# Side-chain changes in a minibinder directed at a toxin

Target sequence: MRPAARLAGTGFCVTNSFKLTEDAERDVIDIYLYTVEHFGAAQAEKYSVELFQRFSQIAQNPTLGRSFADIHPGTLRTNQGSHAIYYKKHGEFVLVLRILHQMMDPARHLDE

Starting binder sequence: DELIEEVERDLARFKERGDPEAAYRFLEVVGMILKYRARQNPEGAEAAVRSFAEIAEEFLEYIEELERQ

Modelled complex:
């Protein structure tokens, strides 16, 4: 049998998961509603799916984001489309704090 | 649960506008939210998942009625 398969069985099973805060859940819904109004239902669903794919990507590799610590301690930021995803590492998972349009001032919305 | 209340309000709005596609796709997005809640806390998400299933069933009945007209 291959030695690599035996080493893979040594227990480096890191849970690569994410959670949304209630505020982040609201942000997802608000983005859908806005996108439906301005771009149609198909685009709104597609963009929502892309957001969730991005959440999974940052859970698998949290270092994809840039540090946002100067404004909000412990917070990372990455982009998806017209939005910035603000998140932090929280033990075994990534906690998505907010999803804000890139034109918004994050300092005003992260402390809410 | 504030999510379920929001879903009911938004779904009613899509029905009033005659936009069942927007409503259907909205339910898919809500389903994704609940899927990830349930992965993290199955017992804590149980009531919301059950309420969502009831809402989705009523929506499917609504769509079937529209197709008969």
């Amino acid at each position: 049998m291959r030695p690599a398969a035996r080493l893979a069985g040594t227990g480096f099973c890191v849970t690569n998961s994410f959670k949304l805060t209630e505020d982040a859940e609201r942000d997802v819904i608000d983005i859908y509603l806005y996108t439906v109004e301005h771009f149609g239902a198909a685009q709104a669903e597609k963009y929502s799916v892309e957001l969730f794919q991005r959440f999974s990507q940052i859970a698998q590799n949290p270092t994809l984001g840039r540090s946002f610590a100067d404004i909000h301690p412990g917070t990372l930021r990455t982009n998806q489309g017209s939005h910035a995803i603000y998140y932090k590492k929280h033990g075994e998972f990534v906690l998505v704090l907010r999803i804000l349009h890139q034109m918004m001032d994050p300092a005003r919305h992260l402390d809410e | 649960d504030e999510l379920i209340e929001e879903v009911e309000r938004d779904l009613a709005r899509f029905k009033e506008r005659g936009d069942p596609e927007a409503a259907y796709r909205f339910l898919e997005v809500v389903g994704m939210i609940l899927k990830y809640r349930a992965r993290q806390n199955p017992e804590g998400a149980e009531a919301a998942v059950r309420s969502f299933a009831e809402i989705a069933e009523e929506f499917l009945e609504y769509i079937e009625e529209l197709e008969r007209q």

The target is a toxin, and the site on it is largely helical. Its residues Val28, Ile29, Tyr32, Leu33, Val49 and Phe52 form a hydrophobic surface bordered by the charges of Glu25, Arg26 and Glu45, with a strand carrying Phe18 and Lys19 to one side. The 69-residue binder meets this site mainly through its second helix, supported by its first.

Every structure and binding outcome described here is computed rather than measured. Each mutant is made from, and compared with, the best design so far, initially the starting sequence.

## Arg13Tyr/Phe26Met

For Arg13Tyr/Phe26Met, the predicted strength of binding shrinks sharply. The binder's Arg13 only grazes target Leu33, whereas its Phe26 lies against target Ile29 and Tyr32, with a backbone hydrogen bond to the latter. Flexible methionine may replace that flat ring poorly, but the mutant has no reliable docked structure to confirm this.

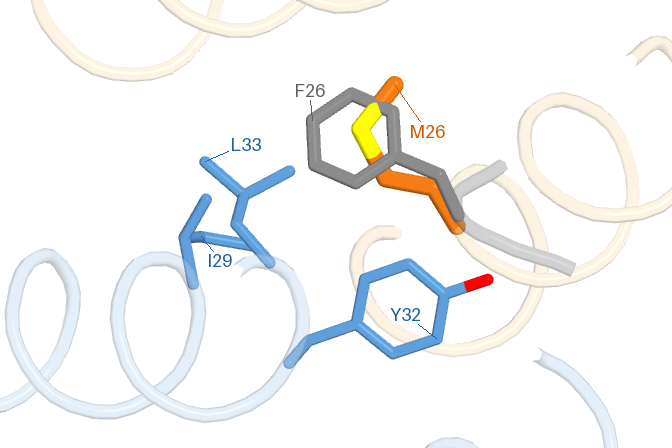
Phe26Met beside target Ile29, Tyr32 and Leu33, with the old side chain gray, the new one orange and the target's residues blue. The close-ups each come from a single predicted structure, whose polar contacts are dashed; the text counts only contacts that most of the models share.

## Glu21Arg/Glu28Lys

By the model's reckoning, Glu21Arg/Glu28Lys is a much weaker binder than the starting design. In the binder's second helix, Lys28 turns a repulsion with target Glu45 into a salt bridge, while Arg21 loses glutamate's faint touch on target Ala41. These seemingly favorable contacts do not explain the outcome.

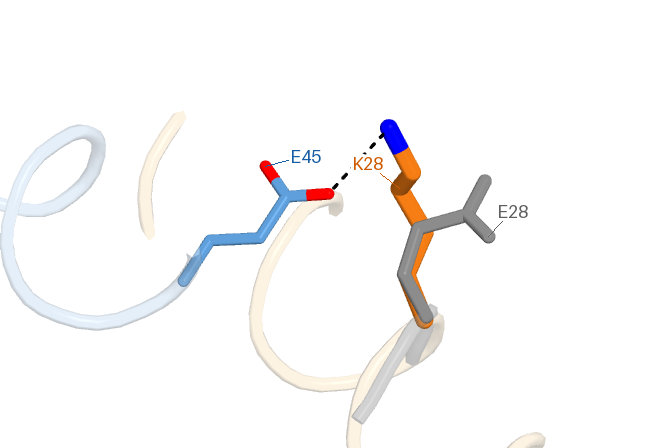
Glu28Lys beside target Glu45.

## Glu6Asp/Glu21Asn

The predicted effect of Glu6Asp/Glu21Asn on binding is a large reduction. In the binder's first helix, the shorter Asp6 keeps the salt bridge to target Arg26 but no longer packs against that residue or Ile29. The binder's Asn21 finds no stable partner. Both new residues also favor helices less than glutamate does, which may contribute.

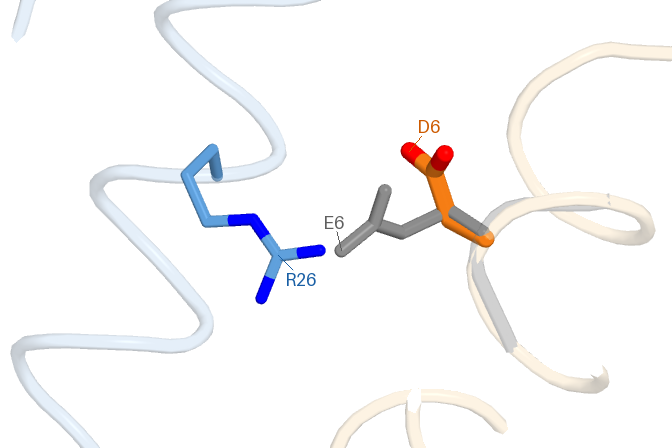
Glu6Asp near target Arg26, with the old binder laid onto the new pose.

## Phe14Lys/Gln40Leu

Against the target, Phe14Lys/Gln40Leu is predicted to perform far worse than the starting design. The binder's Phe14 normally covers target Tyr32 and Leu33, and its Gln40 rests on target Lys19. The mutant cannot be placed with confidence, plausibly because it puts a charge on a hydrophobic patch and a nonpolar group beside a charge.

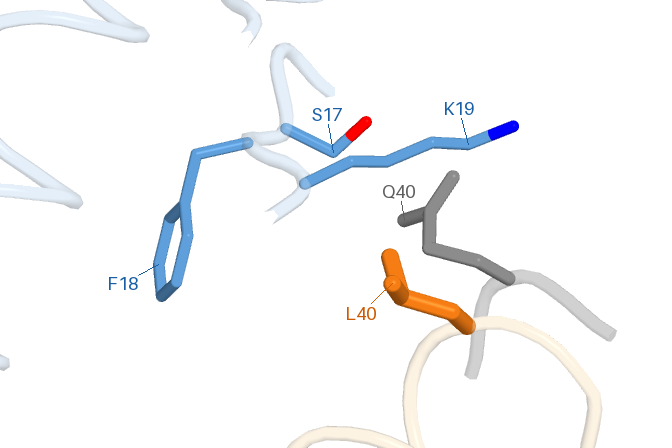
Gln40Leu beside target Ser17, Phe18 and Lys19.

## Arg25Ile/Gln40Asp

If Arg25Ile/Gln40Asp is applied to the binder, predicted binding goes down steeply. The binder's Arg25 lies along target Tyr32, Ala41 and Ala42 and forms a salt bridge with Glu45. Isoleucine keeps most of that packing but loses Ala42 and the charge pairing, a likely cost. The binder's Asp40 still rests on target Lys19, without forming a salt bridge.

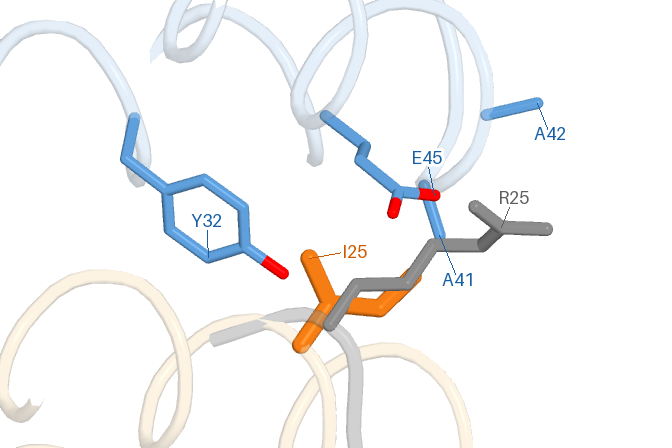
Arg25Ile among target Tyr32, Ala41, Ala42 and Glu45.

## Glu28Gln/Val29Leu

If Glu28Gln/Val29Leu were made, binding would be expected to suffer badly. The binder's Gln28 removes the repulsion with target Glu45 but scarcely reaches it. Its Leu29 keeps target Tyr32 and gains Val28, yet gives up valine's contacts with Glu45 and Ser48. The binder's Met32 also leaves target Ser48 and Val49, suggesting that the larger leucine disturbs the seating of the helix.

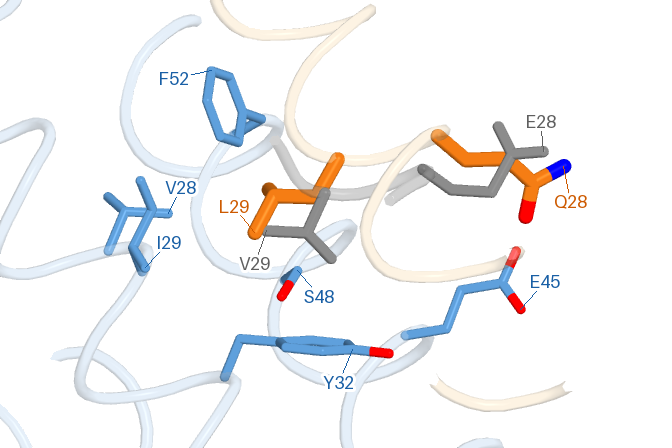
Val29Leu and Glu28Gln with target Val28, Ile29, Tyr32, Glu45, Ser48 and Phe52.

## Asp10Trp/Glu21Val

For Asp10Trp/Glu21Val, the computed strength of binding falls markedly. The binder's Trp10 meets target Leu33 just as aspartate does, so its bulk wins no new partner, and Val21 only brushes target Ala41. The binder's Phe14 slips off target Tyr32, but these small shifts do not account for so large a loss.

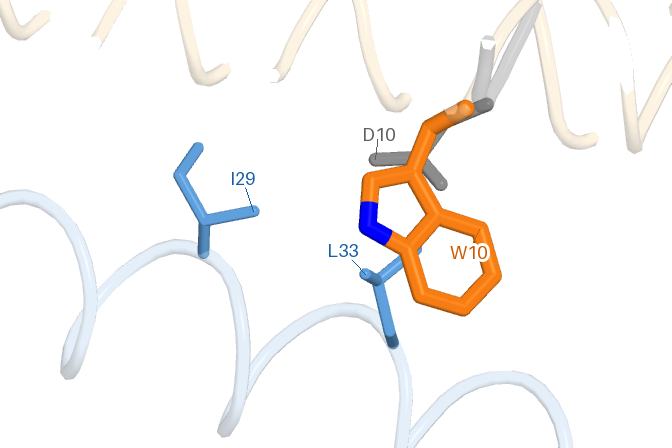
Asp10Trp beside target Ile29 and Leu33.

## Arg17Trp/Ile33Arg

The model rates Arg17Trp/Ile33Arg a far weaker binder than the starting design and finds no dependable arrangement for it. The binder's Arg17 is peripheral, just skimming target Val36 and Glu37, whereas its Ile33 nestles among target Glu25, Val28, Ile29 and Phe52. A long, charged side chain probably fits this mostly hydrophobic hollow poorly.

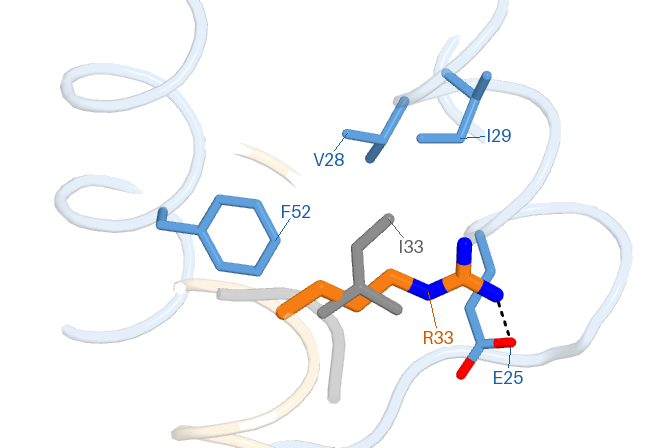
Ile33Arg among target Glu25, Val28, Ile29 and Phe52.

## Arg13Val/Val29Asn

The effect of Arg13Val/Val29Asn on computed binding is a severe reduction, and the docking becomes uncertain. The binder's Arg13 has little contact to lose, but its Val29 sits centrally against target Tyr32, Glu45 and Ser48. Asparagine there may bury a polar amide without suitable hydrogen-bond partners.

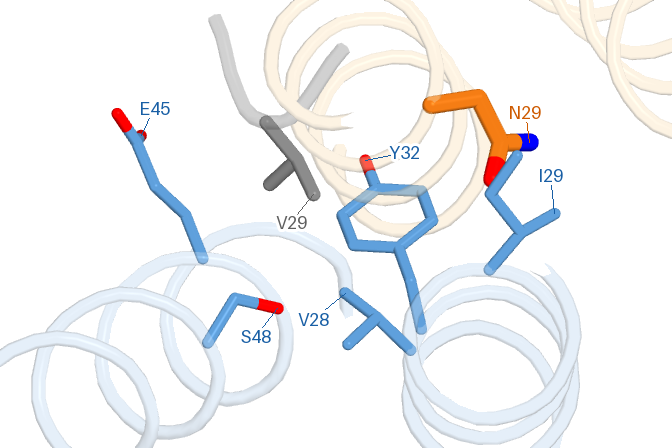
Val29Asn near target Val28, Ile29, Tyr32, Glu45 and Ser48, with the mutant laid onto the earlier design's pose.

## Arg25Ile/Phe26Val

Arg25Ile/Phe26Val performs far worse than the starting design in the prediction. The binder adopts a different pose, with Ile25 on target Ser48, Val49 and Phe52, and Val26 on target Glu45. Losing both the arginine's salt bridge and the ring against target Ile29 and Tyr32 apparently leaves too little to hold the original register.

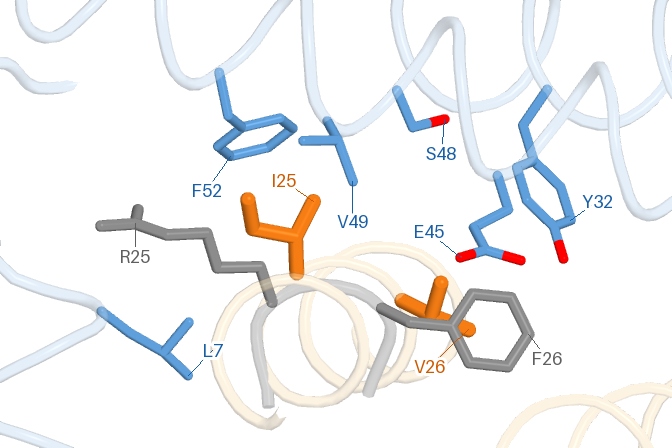
Arg25Ile and Phe26Val with target Tyr32, Glu45, Ser48, Val49 and Phe52, the old binder laid onto the new pose.

## Arg17Ile/Arg25Met

With Arg17Ile/Arg25Met applied, modelled binding goes down substantially. The binder's Ile17 makes no lasting contact. Its Met25 touches the same target residues as arginine but cannot form the salt bridge with Glu45, which suggests that length and packing cannot substitute for charge.

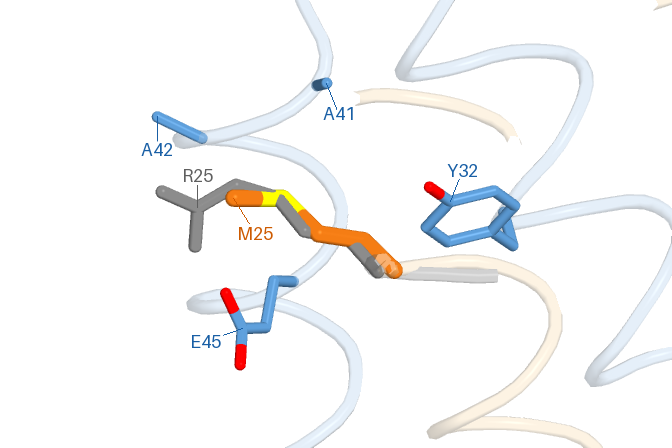
Arg25Met among target Tyr32, Ala41, Ala42 and Glu45.

## Phe14Ala/Ile33Tyr

If Phe14Ala/Ile33Tyr were made, binding would be greatly compromised according to the model, which settles on no trustworthy complex. Alanine strips away the binder's ring over target Tyr32 and Leu33, while tyrosine may overfill the hollow by target Val28, Ile29 and Phe52. Either mutation could be responsible.

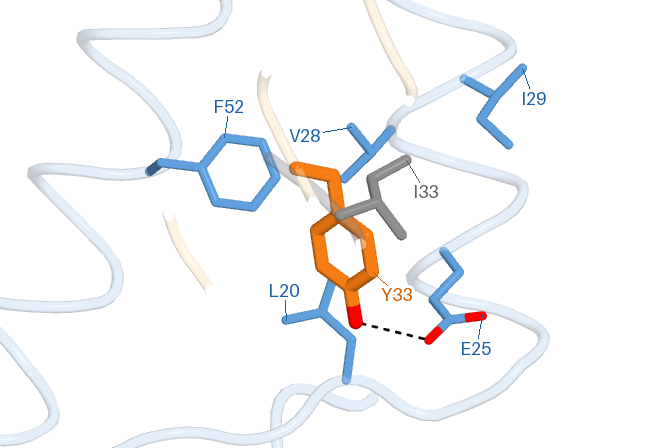
Ile33Tyr among target Leu20, Glu25, Val28, Ile29 and Phe52.

## Glu2Pro/Gln40His

For Glu2Pro/Gln40His, the predicted strength of binding shrinks. The binder's Pro2 removes a like charge near target Glu22. Its His40 keeps target Lys19, adds packing on Phe18 and Phe93, and hydrogen-bonds to the Phe18 backbone. These apparent gains leave the decline unexplained, and the starting design remains the best so far.

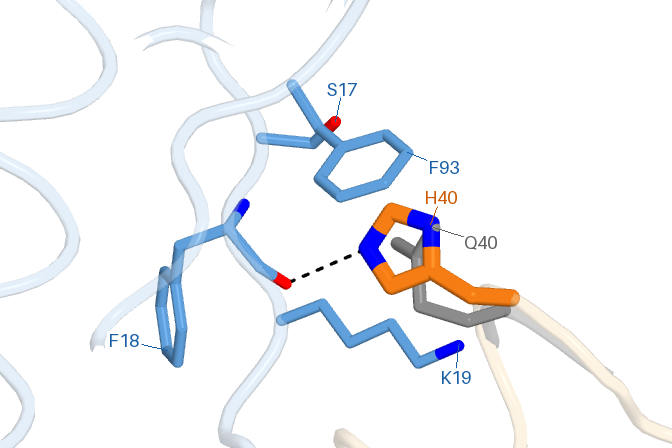
Gln40His beside target Ser17, Phe18, Lys19 and Phe93.

## Leu3Arg/Arg25His

By the model's reckoning, Leu3Arg/Arg25His is a much weaker binder than the starting design. The binder's Arg3 retains leucine's contact with target Ile29 but brings a positive charge against target Arg26. Its His25 keeps target Tyr32 and Glu45 but loses Ala41, Ala42 and the salt bridge. Both changes look electrostatically unfavorable.

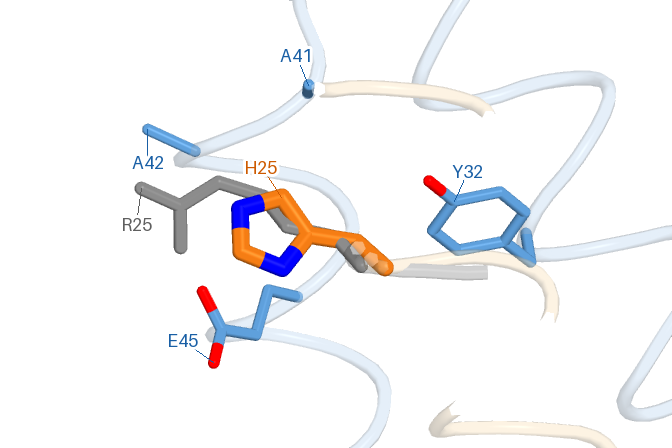
Arg25His among target Tyr32, Ala41, Ala42 and Glu45.

## Arg17Phe/Tyr36Val

The predicted effect of Arg17Phe/Tyr36Val on binding is an improvement, and both mutations are carried forward. The binder's Phe17 has no consistent target contact, while Val36 keeps tyrosine's partners, target Phe18 and Phe52. The binder's Arg39 now hydrogen-bonds to the backbone of target Phe18. The smaller valine may let the helix settle closer to the strand, although its contribution cannot be separated from that of Phe17.

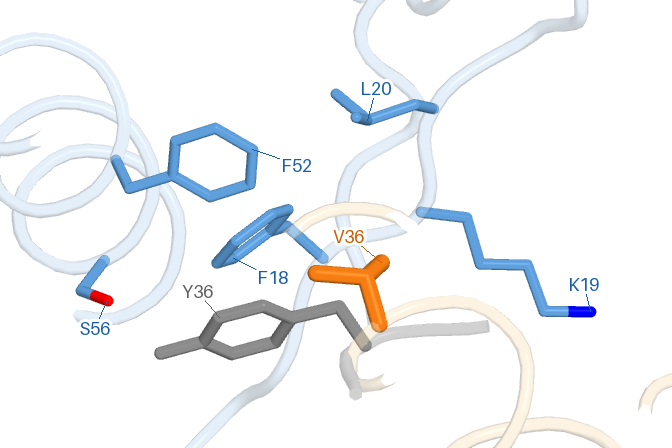
Tyr36Val among target Phe18, Lys19, Leu20, Phe52 and Ser56.

## Glu6Ile/Arg25Met

Against the target, Glu6Ile/Arg25Met is predicted to perform worse than the best design so far, now Arg17Phe/Tyr36Val. The binder's Ile6 packs against target Arg26 and Ile29 and avoids glutamate's repulsion with Asp30, but forfeits the salt bridge to Arg26. Its Met25 loses target Ala42 and the salt bridge to Glu45. The missing charge pairs probably outweigh the added packing.

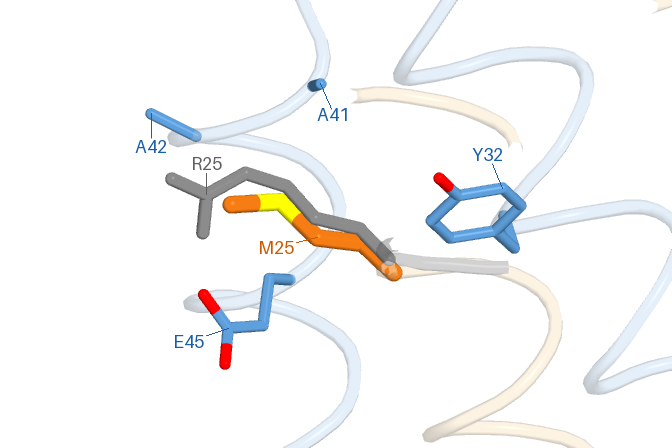
Arg25Met beside target Tyr32, Ala41, Ala42 and Glu45.

## Glu6Gln/Gln40His

If Glu6Gln/Gln40His is applied, predicted binding stays about flat, and neither mutation is kept. The binder's Gln6 remains on target Ile29, shedding both the attraction to Arg26 and the repulsion with Asp30. Its His40 stays on target Lys19, gains packing on Phe18, and trades a hydrogen bond with Ser17 for one to the Phe18 backbone. Gains and losses may simply cancel.

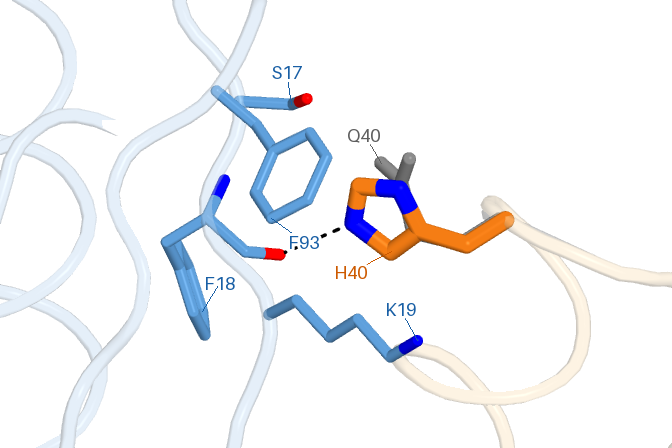
Gln40His near target Ser17, Phe18, Lys19 and Phe93.

## Val36Ile/Arg39Glu

If Val36Ile/Arg39Glu were made, binding would be expected to weaken greatly. The binder's Ile36 still meets target Phe18 and Phe52, but Glu39 cannot donate arginine's hydrogen bond to the Phe18 backbone. The binder's Met32 also loses target Ser48 and Val49, so the added bulk or the reversed charge may shift the helix.

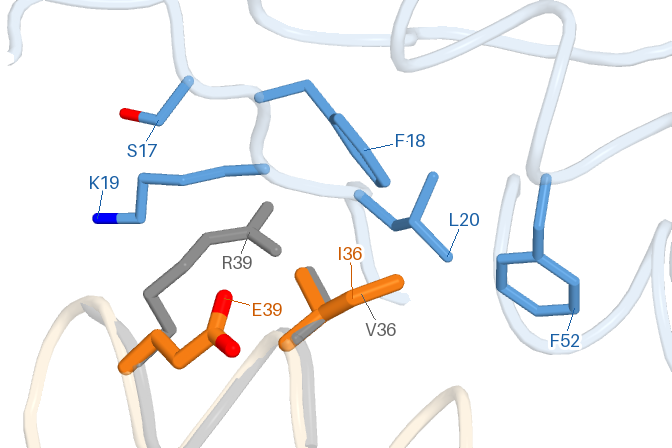
Val36Ile and Arg39Glu with target Ser17, Phe18, Lys19, Leu20 and Phe52.

## Glu28Arg/Gln40His

For Glu28Arg/Gln40His, the predicted strength of binding grows, and both mutations are retained. The binder's Arg28 replaces repulsion with a salt bridge to target Glu45, while His40 again packs against target Phe18 and Lys19 and bonds to the Phe18 backbone. Histidine brings no net gain in its other pairings, which points toward Arg28 without isolating it. Lysine forms the same bridge in the poorly performing Glu21Arg/Glu28Lys, so the bridge alone is no guarantee.

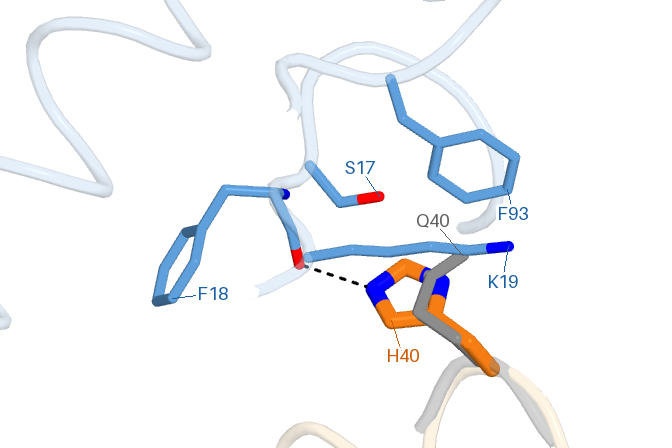
Gln40His with target Ser17, Phe18, Lys19 and Phe93.

## The final design

The best design overall is Arg17Phe/Glu28Arg/Tyr36Val/Gln40His. It is predicted to bind far better than the starting design, with a confidently modelled interface.

Final binder sequence: DELIEEVERDLARFKEFGDPEAAYRFLRVVGMILKVRARHNPEGAEAAVRSFAEIAEEFLEYIEELERQ

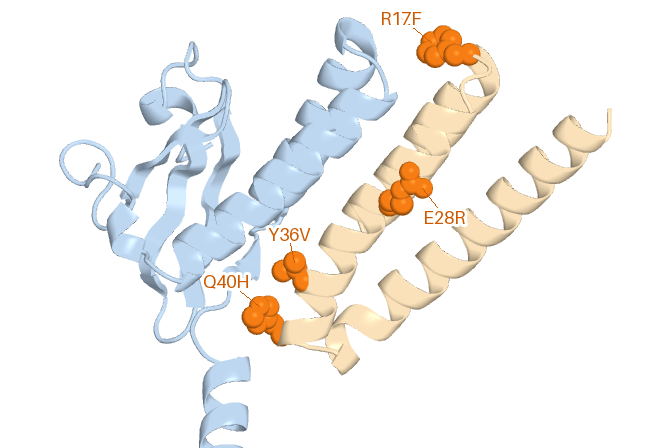
The whole final complex, with the target pale blue, the binder pale orange and the side chains that differ from the start as orange spheres.

## What the target wants from a binder

The predictions favor a closely fitted hydrophobic core, although the pairing of mutations makes each positional preference an inference. The binder's Phe14 and Phe26 supply rings for target Leu33, Ile29 and Tyr32. Its Val29 and Ile33 provide compact, branched side chains for the central helical surface, Met32 reaches target Ser48, Val49 and Phe52, and a small valine at binder position 36 suits target Phe18 and Phe52.

Around this core, the predictions favor complementary charge and hydrogen bonding. Arginines at binder positions 25 and 28 pair with target Glu45, and the binder's Arg37, never varied, pairs with target Glu25. Acidic residues early in the first helix face target Arg26, and histidine at binder position 40 can engage the backbone of target Phe18.

The changes to avoid, on this computed evidence, are replacing the binder's Arg25, removing its rings at 14 and 26, and placing larger or polar residues at 29 and 33. Positive charge near target Arg26 and negative charge at binder position 39 also appear unfavorable. Even the binder's Glu21 merits caution, since every mutant that replaces it is predicted to bind far worse, for reasons its light contact does not reveal.